# Side-chain swaps in a minibinder against a GatB/Yqey domain-containing protein

The target is a GatB/Yqey domain-containing protein.

Target sequence: MIKTIKDDMKQAMRDKNKVKLSTLRMLIASTEKERIASKVEELSSEAVITCINRELKAIGQEIEGLVLAGRDTSSQEEQKEILMEYLPKQLTEEEIAEKVREATATAPNMGLAMKQLSAELKGKADMSLVSKLVKEAFSK

Starting binder sequence: SLRRAYRSIRRKLSGYSPEIQALAREAFRIFPEFAREGPSEPMEEVIIKGMARLMLAAARSGNPDIEVLVRNYLRAFLDAQ

Co-folded model of the target and the binder:
């Protein structure tokens, strides 16, 4: 995962894509900080995803401040889009609802439905929404 | 903007260990040299390592305001390229 990000950073440099280059440099520096702090030779994909999400949170806070100041946020929105490409694809609420309907139609209880959905959807979906929809399906 | 961000961080660094202050000074020395020319590919690892060391020093400070200031400084540095 980190190798792909580093290769993409080098490509952004060749393409003279300033926003992407700055965004990936900041991310790579954050991953290098974590690698040094954790005393590992290479970060896991999960650790890189954690760095991405931390960066997205920081950018989101920056956007909130810019909105309050009445300032342009287009660069920061682009930074978010760039980083989100490295995250596992997230299912929409409708896609999640369909998966829940399928699982609850065949599972005998809430526990088994959640086990199946967790195995299939972990990292791809808002598990709070999944849990809510499963509860609703079995509460009658 | 780069100089203002640096001065703000410097004021807050005075309360931290000499080791953290020395690391920050070294990182700041490296980054101003690259701001005017922009990094070349051979120098990219130097820039990334300097940024990572500054971020690590900020994290070890235990002060979230320092982490935010350092992040803002590094973003301003990168945007100036």
């Amino acid at each position: 995962m980190i190798k792909t990000i580093k290769d993409d950073m080098k490509q952004a440099m060749r393409d003279k894509n300033k926003v992407k280059l700055s965004t990936l440099r900041m991310l790579i520096a954050s991953t290098e900080k974590e690698r040094i702090a954790s005393k590992v030779e290479e970060l896991s994909s999960e650790a890189v995803i954690t760095c991405i999400n931390r960066e997205l949170k920081a950018i989101g806070q920056e956007i909130e401040g810019l909105v309050l100041a009445g300032r342009d946020t287009s660069s920061q929105e682009e930074q978010k889009e760039i980083l989100m490409e490295y995250l596992p694809k997230q299912l929409t609420e409708e896609e999640i609802a369909e998966k829940v309907r399928e699982a609850t139609a065949t599972a005998p209880n809430m526990g088994l439905a959640m086990k199946q959905l967790s195995a299939e959807l972990k990292g791809k979906a808002d598990m709070s929404l999944v849990s809510k929809l499963v509860k609703e399906a079995f509460s009658k | 903007s780069l100089r203002r961000a640096y001065r703000s961080i410097r004021r807050k660094l005075s309360g931290y260990s000499p080791e953290i202050q020395a690391l920050a000074r070294e990182a700041f020395r490296i980054f101003p040299e690259f701001a005017r020319e922009g990094p070349s590919e051979p120098m990219e690892e130097v820039i990334i390592k300097g940024m990572a060391r500054l971020m690590l020093a900020a994290a070890r400070s235990g002060n979230p305001d320092i982490e935010v200031l350092v992040r803002n400084y590094l973003r301003a540095f990168l945007d100036a390229q």

All structures and outcomes here are computed predictions, untested by experiment.

Variant 1. Is p.Ile47Leu/p.Met55Gln/p.Leu78Asp a gain or a loss for binding, in your view? Prediction: Seemingly a large loss. In the starting binder, Met55 rests against target Met26, Ala29, Ser30 and Lys33, Leu78 meets target Ser22, Arg25 and Met26, and Ile47 has no consistent contact. The variant cannot be placed reliably on the target. Making two nonpolar contact residues polar is a plausible cause, though the three swaps are not separated.

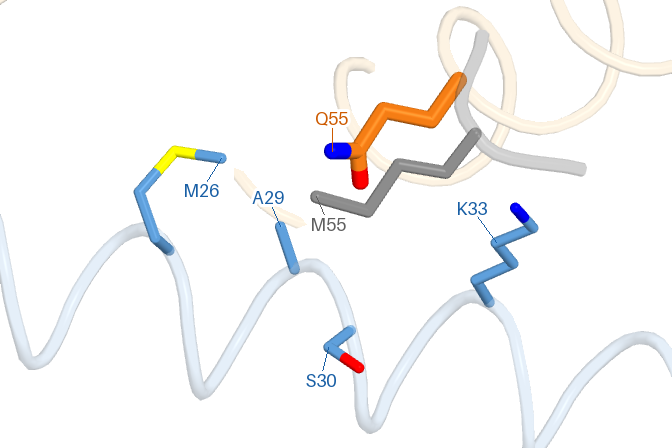
Binder p.Met55Gln beside target Met26, Ala29, Ser30 and Lys33, with the old side chain gray, the new one orange and target residues blue. Throughout, dashed lines are the polar contacts of just the one model drawn; the text follows the consensus of the predictions, so the two can differ.

Variant 2. Does p.Glu44Thr compromise binding relative to the starting design? Prediction: No, it is an improvement, and this becomes the working design. Binder Glu44 touches target Met9 and Met13 and forms a salt bridge with target Arg25, whereas the short, neutral threonine simply lies against that arginine. Elsewhere, the binder gains contacts with target Glu32 and Ala37 and loses some with Met26 and Ala29, so the benefit may come from a shift in seating.

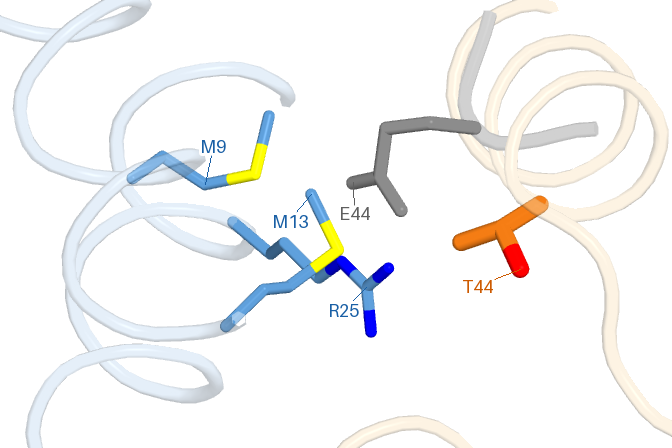
Binder p.Glu44Thr with target Met9, Met13 and Arg25.

Variant 3. Would you expect p.Ala52Arg to help this binder engage the target? Prediction: No, it should greatly hinder engagement. Binder Ala52 fits against target Glu32 and Lys33, and with arginine no dependable complex emerges. There is probably too little room for a long side chain, even with a glutamate nearby to pair with.

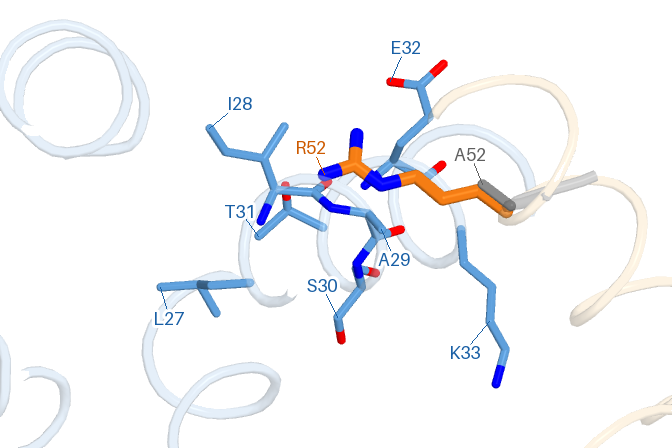
Binder p.Ala52Arg along the target stretch from Leu27 to Lys33.

Variant 4. Would you expect p.Glu67Asp to loosen this binder's hold on the target? Prediction: Yes, it loosens sharply. Binder Glu67, on helix 4, forms a salt bridge with target Lys33, and after the swap the binder's placement is uncertain. Aspartate keeps the charge but is one carbon shorter, which suggests that reach matters.

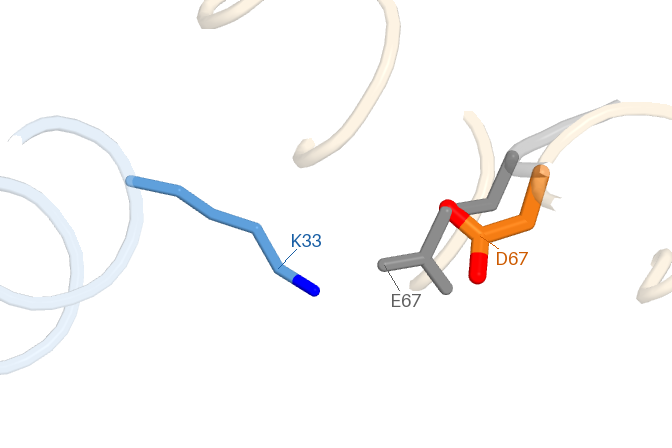
Binder p.Glu67Asp with target Lys33.

Variant 5. Is p.Ile48Leu/p.Arg75Glu/p.Gln81Phe predicted to strengthen or weaken binding? Prediction: It should weaken it greatly. Binder Ile48 contacts target Arg25 and Ala29, binder Arg75 touches target Met26 and hydrogen-bonds to Gln79, and the binder's terminal Gln81 only grazes target Lys18 and Arg25. The variant has no clear bound arrangement. The charge reversal is one suspect, but either other swap could contribute.

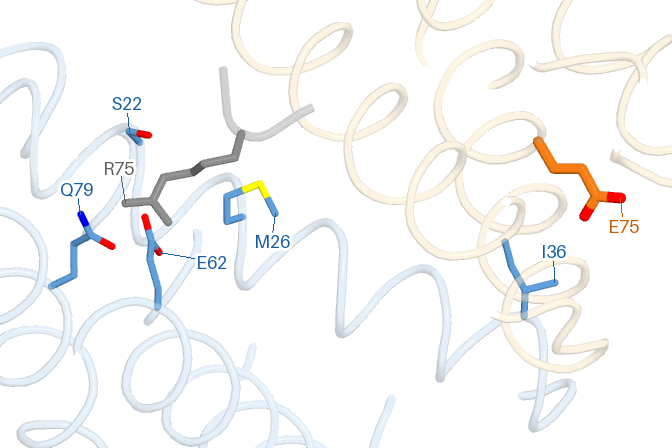
Binder p.Arg75Glu with target Met26, Glu62 and Gln79.

Variant 6. Would you call p.Arg53Tyr/p.Arg75Lys a gain or a loss for binding? Prediction: Seemingly a gain, and both swaps join the working design. Binder Arg53 only brushes target Ile36, while tyrosine settles against it, as suits a ring beside a nonpolar side chain. Binder Lys75 keeps the contacts with target Met26 and Gln79 and adds a salt bridge to Glu62. Binder Met51 also regains target Met26 and Ala29, although contacts with target Ala37 disappear. Neither swap can take the credit alone.

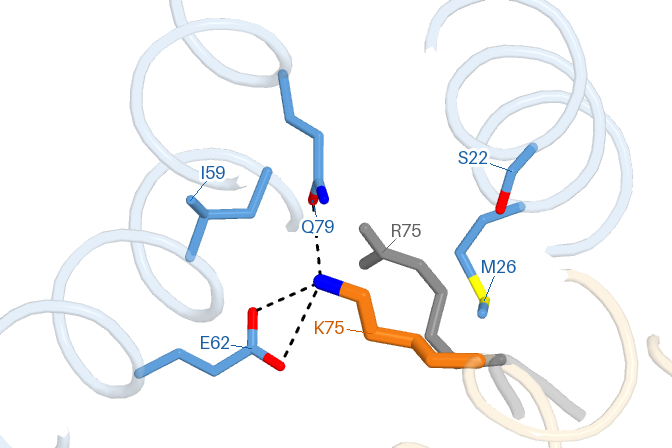
Binder p.Arg75Lys with target Met26, Glu62 and Gln79.

Variant 7. Does p.Lys49Arg compromise binding relative to the working design? Prediction: Yes, severely. Binder Lys49 makes only glancing contact with target Glu32, yet the arginine variant, with the same charge, cannot be positioned with confidence. The contacts do not explain this result.

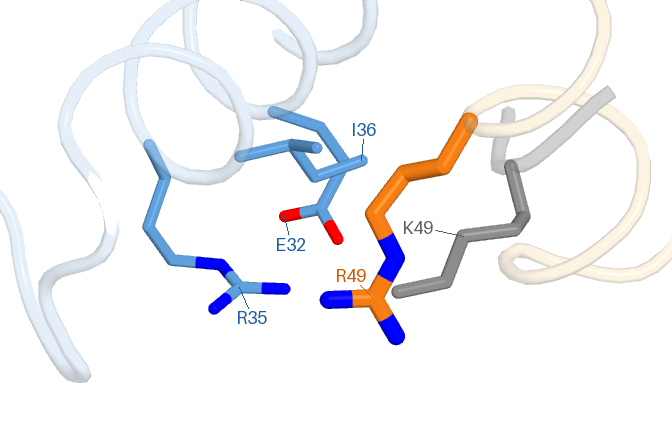
Binder p.Lys49Arg with target Glu32, Arg35 and Ile36.

Variant 8. Would you expect p.Met55Ile to help the binder engage the target? Prediction: No, it should hinder engagement badly. Binder Met55 lies along a target helix, across Met26, Ala29, Ser30 and Lys33, and isoleucine leaves no reliable fit. Being nonpolar is apparently not enough, and a shorter, branched side chain may be unable to follow this surface.

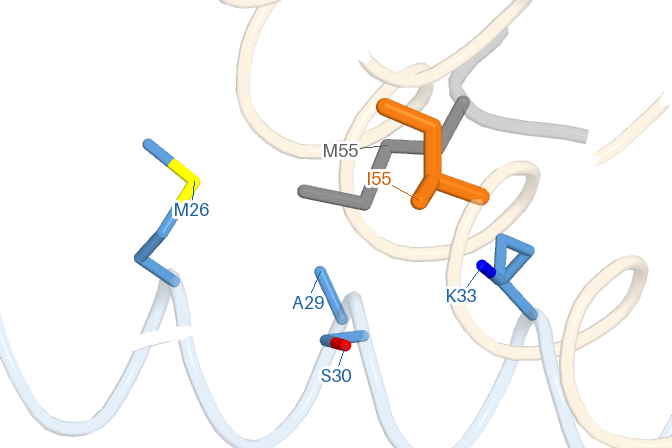
Binder p.Met55Ile with target Met26, Ala29, Ser30 and Lys33.

Variant 9. Would you expect p.Tyr53Ala/p.Arg71Phe to loosen the binder's hold? Prediction: Yes, it loosens greatly. Binder Tyr53 covers target Ile36, while binder Arg71 touches target Ala58 and forms salt bridges with Glu55 and Glu62. The variant finds no convincing position. Trimming the tyrosine, removing the charge that faces two glutamates, or both could be responsible.

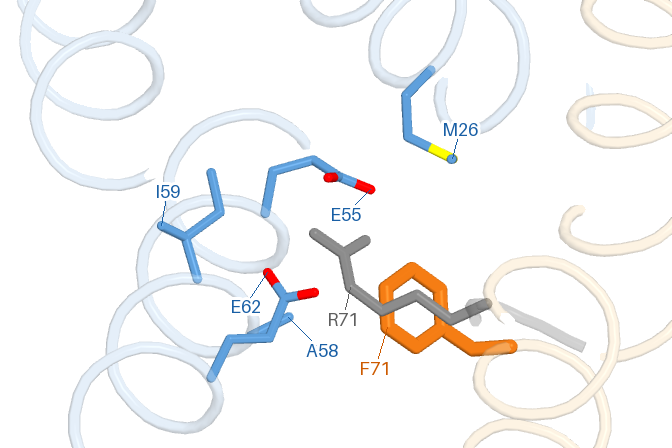
Binder p.Arg71Phe with target Glu55, Ala58 and Glu62.

Variant 10. Is p.Ile48Val/p.Leu56Val/p.Leu78Pro predicted to strengthen or weaken binding? Prediction: It should weaken it severely. Binder Ile48 meets target Ile28 and Ala29, binder Leu56 meets target Lys33 and Ile36, and binder Leu78 meets target Arg25 and Met26. The new contacts cannot be assigned reliably. Valine shortens two packing side chains and proline may distort helix 4, but their shares of the loss are unknown.

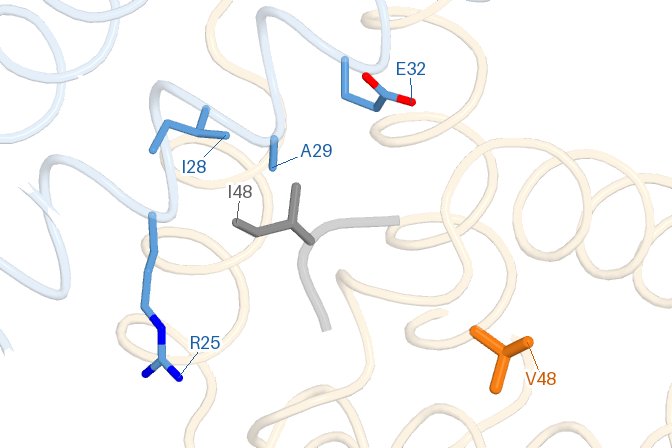
Binder p.Ile48Val with target Arg25, Ile28, Ala29 and Glu32.

Variant 11. In your view, is p.Tyr53His/p.Leu56Ile/p.Arg71Ala a gain or a loss for binding? Prediction: Seemingly a large loss, with no well-defined complex. Two swaps reshape the binder side chains around target Ile36, and the third removes the charge that pairs with target Glu55 and Glu62. As in variant 9, losing binder Arg71 may matter, but it is not tested alone.

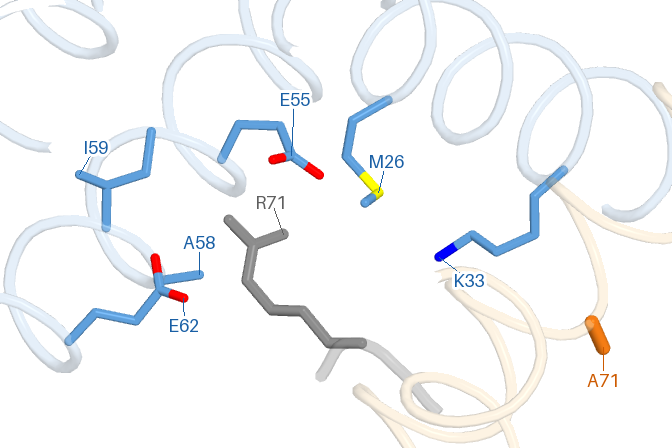
Binder p.Arg71Ala with target Glu55, Ala58 and Glu62.

Variant 12. Does p.Leu78Asp alone compromise binding relative to the working design? Prediction: Yes, heavily. Binder Leu78 nestles against target Arg25 and Met26, and with aspartate the binding arrangement is unresolved. Despite the nearby positive charge, this spot seems to need nonpolar bulk.

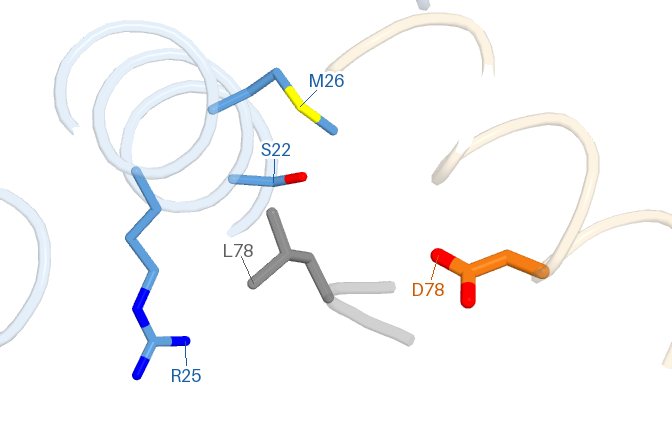
Binder p.Leu78Asp with target Ser22, Arg25 and Met26.

Variant 13. Would you expect p.Met55Arg to help the binder engage the target? Prediction: No, it should hinder engagement. Binder Arg55 keeps contact with target Lys33 and adds a salt bridge to target Glu55, but gives up target Met26, Ala29 and Ser30. The charge pair apparently does not repay the lost packing. Arginine's long, flexible stem may explain why it costs less than isoleucine.

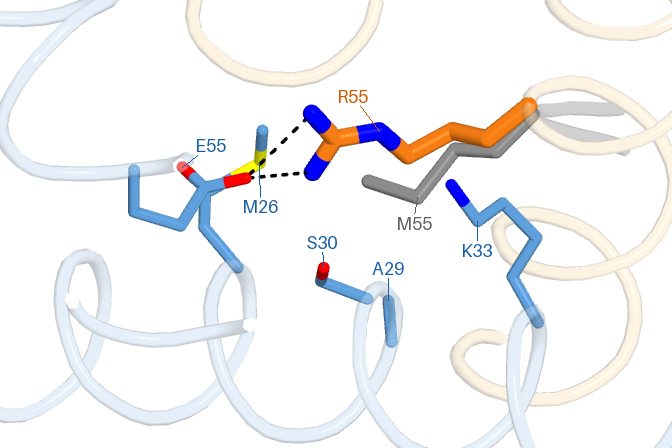
Binder p.Met55Arg with target Met26, Ala29, Ser30, Lys33 and Glu55.

Variant 14. Would you expect p.Leu56Pro/p.Arg71Leu/p.Lys75Arg to loosen the binder's hold? Prediction: Yes, drastically, leaving no trustworthy placement. Proline may kink binder helix 3 where it meets target Lys33 and Ile36, and leucine cannot form salt bridges with target Glu55 and Glu62. The third swap keeps a positive charge near target Glu62 and seems the mildest, though it is not isolated.

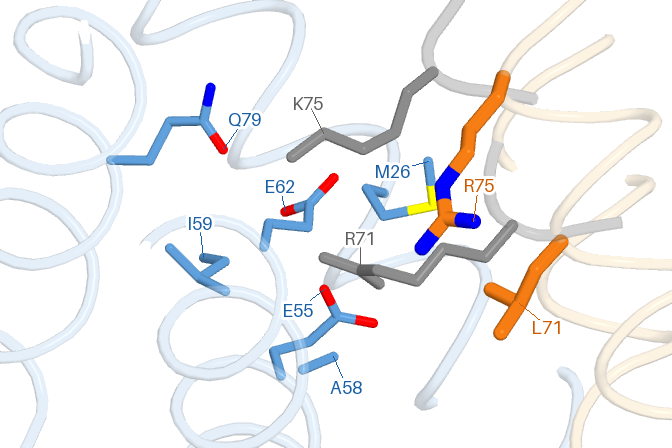
Binder p.Arg71Leu/p.Lys75Arg with target Met26, Glu55, Glu62 and Gln79.

Variant 15. Is p.Ile47Leu alone predicted to strengthen or weaken binding? Prediction: It should strengthen it, and the swap enters the working design. Binder Ile47 scarcely reaches target Arg25, whereas leucine lies against it, and binder Ile48 regains contact with it too. Branching farther from the backbone may fit the arginine's carbon stem better. The loss in variant 1 therefore probably comes from the other swaps.

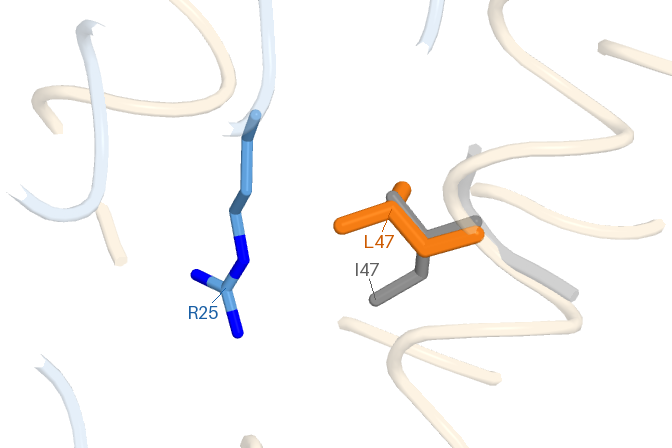
Binder p.Ile47Leu with target Arg25.

Variant 16. Would you judge p.Tyr6Glu/p.Thr44Glu/p.Lys75Arg a gain or a loss for binding? Prediction: Seemingly a gain, and all three swaps are kept. Binder position 44 trades a hydrogen bond to target Arg25 for a salt bridge and still touches target Met9. Binder Arg75 holds target Glu62 and Gln79 but leaves Met26, which binder Arg71 now contacts. Binder position 6, on helix 1, has no lasting contact before or after. Since threonine outperforms glutamate in variant 2, the restored salt bridge cannot be assumed to explain the gain.

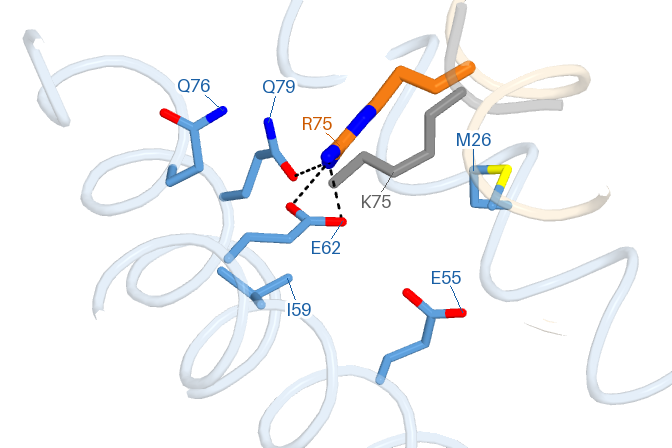
Binder p.Lys75Arg with target Met26, Glu62 and Gln79.

Variant 17. Does p.Met51Tyr compromise binding relative to the working design? Prediction: Yes, severely. Tyrosine touches target Met26 and Ala29 as methionine does, but binder Ile48 loses target Ala29. The rigid ring may crowd the interface, though the contacts hardly account for so large a loss.

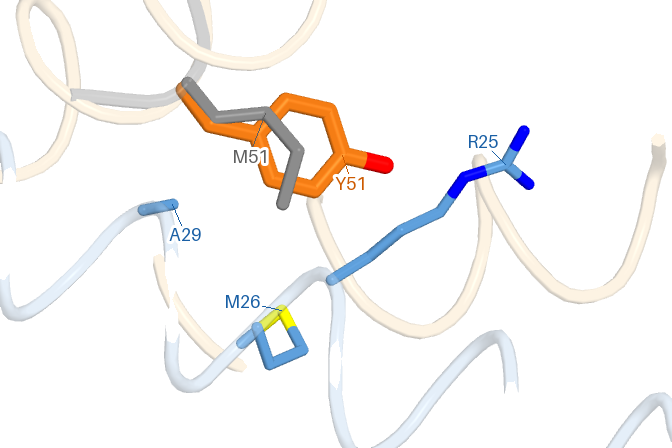
Binder p.Met51Tyr with target Arg25, Met26 and Ala29.

Variant 18. Would you expect p.Ala52Glu/p.Arg75Glu to help the binder engage the target? Prediction: No, it should strongly hinder engagement. Binder Ala52 sits against target Glu32 and Lys33, and binder Arg75 pairs with target Glu62 and Gln79. No credible complex emerges after the swaps. Each puts a negative charge near a target glutamate, so repulsion is plausible, as is crowding at binder position 52.

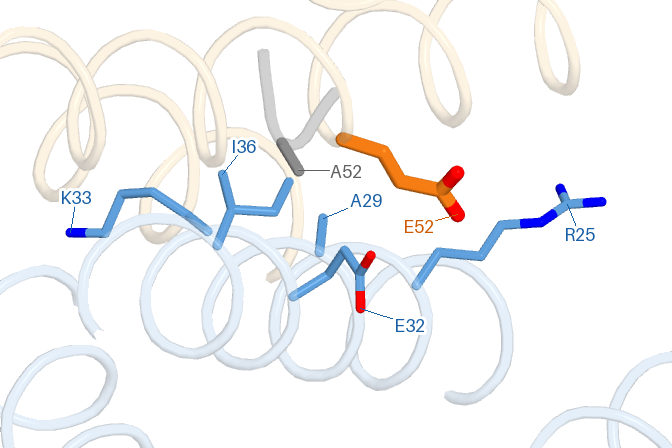
Binder p.Ala52Glu with target Ala29, Glu32 and Lys33.

The best design overall is variant 16, which is predicted to bind far better than the start and has a confidently modelled interface. Binder positions 44 and 75 return to their starting residues, so the net change is p.Tyr6Glu/p.Ile47Leu/p.Arg53Tyr.

Final binder sequence: SLRRAERSIRRKLSGYSPEIQALAREAFRIFPEFAREGPSEPMEEVLIKGMAYLMLAAARSGNPDIEVLVRNYLRAFLDAQ

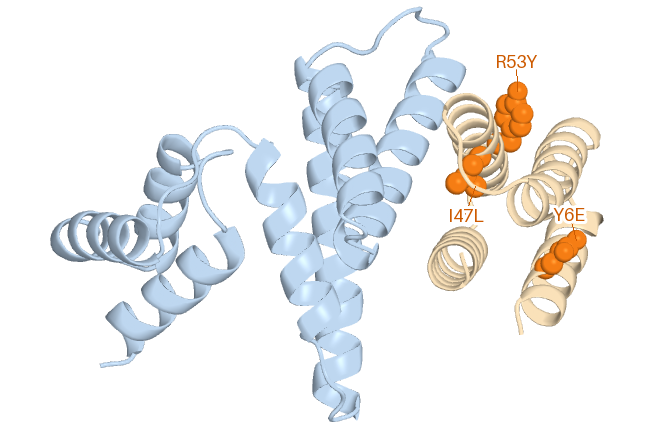
The final complex, with the target pale blue, the binder pale orange and side chains that differ from the start as orange spheres.

The predictions favor a binder whose helices 3 and 4 lay a mostly nonpolar face along the target surface from Ser22 to Ile36. On the binder, this means flexible methionines at 51 and 55, a small alanine at 52, leucines at 47 and 78, and further packing from Ile48, Tyr53, Leu56 and Leu74.

Around that face, the predictions favor complementary charges. Binder Arg71 pairs with target Glu55 and Glu62, and arginine or lysine at binder position 75 reaches target Glu62 and Gln79. Binder Glu41 and Glu44 pair with target Lys10 and Arg25 respectively, although threonine also serves at 44.

The binder swaps most clearly disfavored put tyrosine at 51, arginine at 52, isoleucine or arginine at 55, or aspartate at 78, and even the conservative p.Lys49Arg and p.Glu67Asp fare badly. Prolines in the contact helices and loss of positive charge at binder positions 71 or 75 also look best avoided, though that evidence comes only from combined swaps.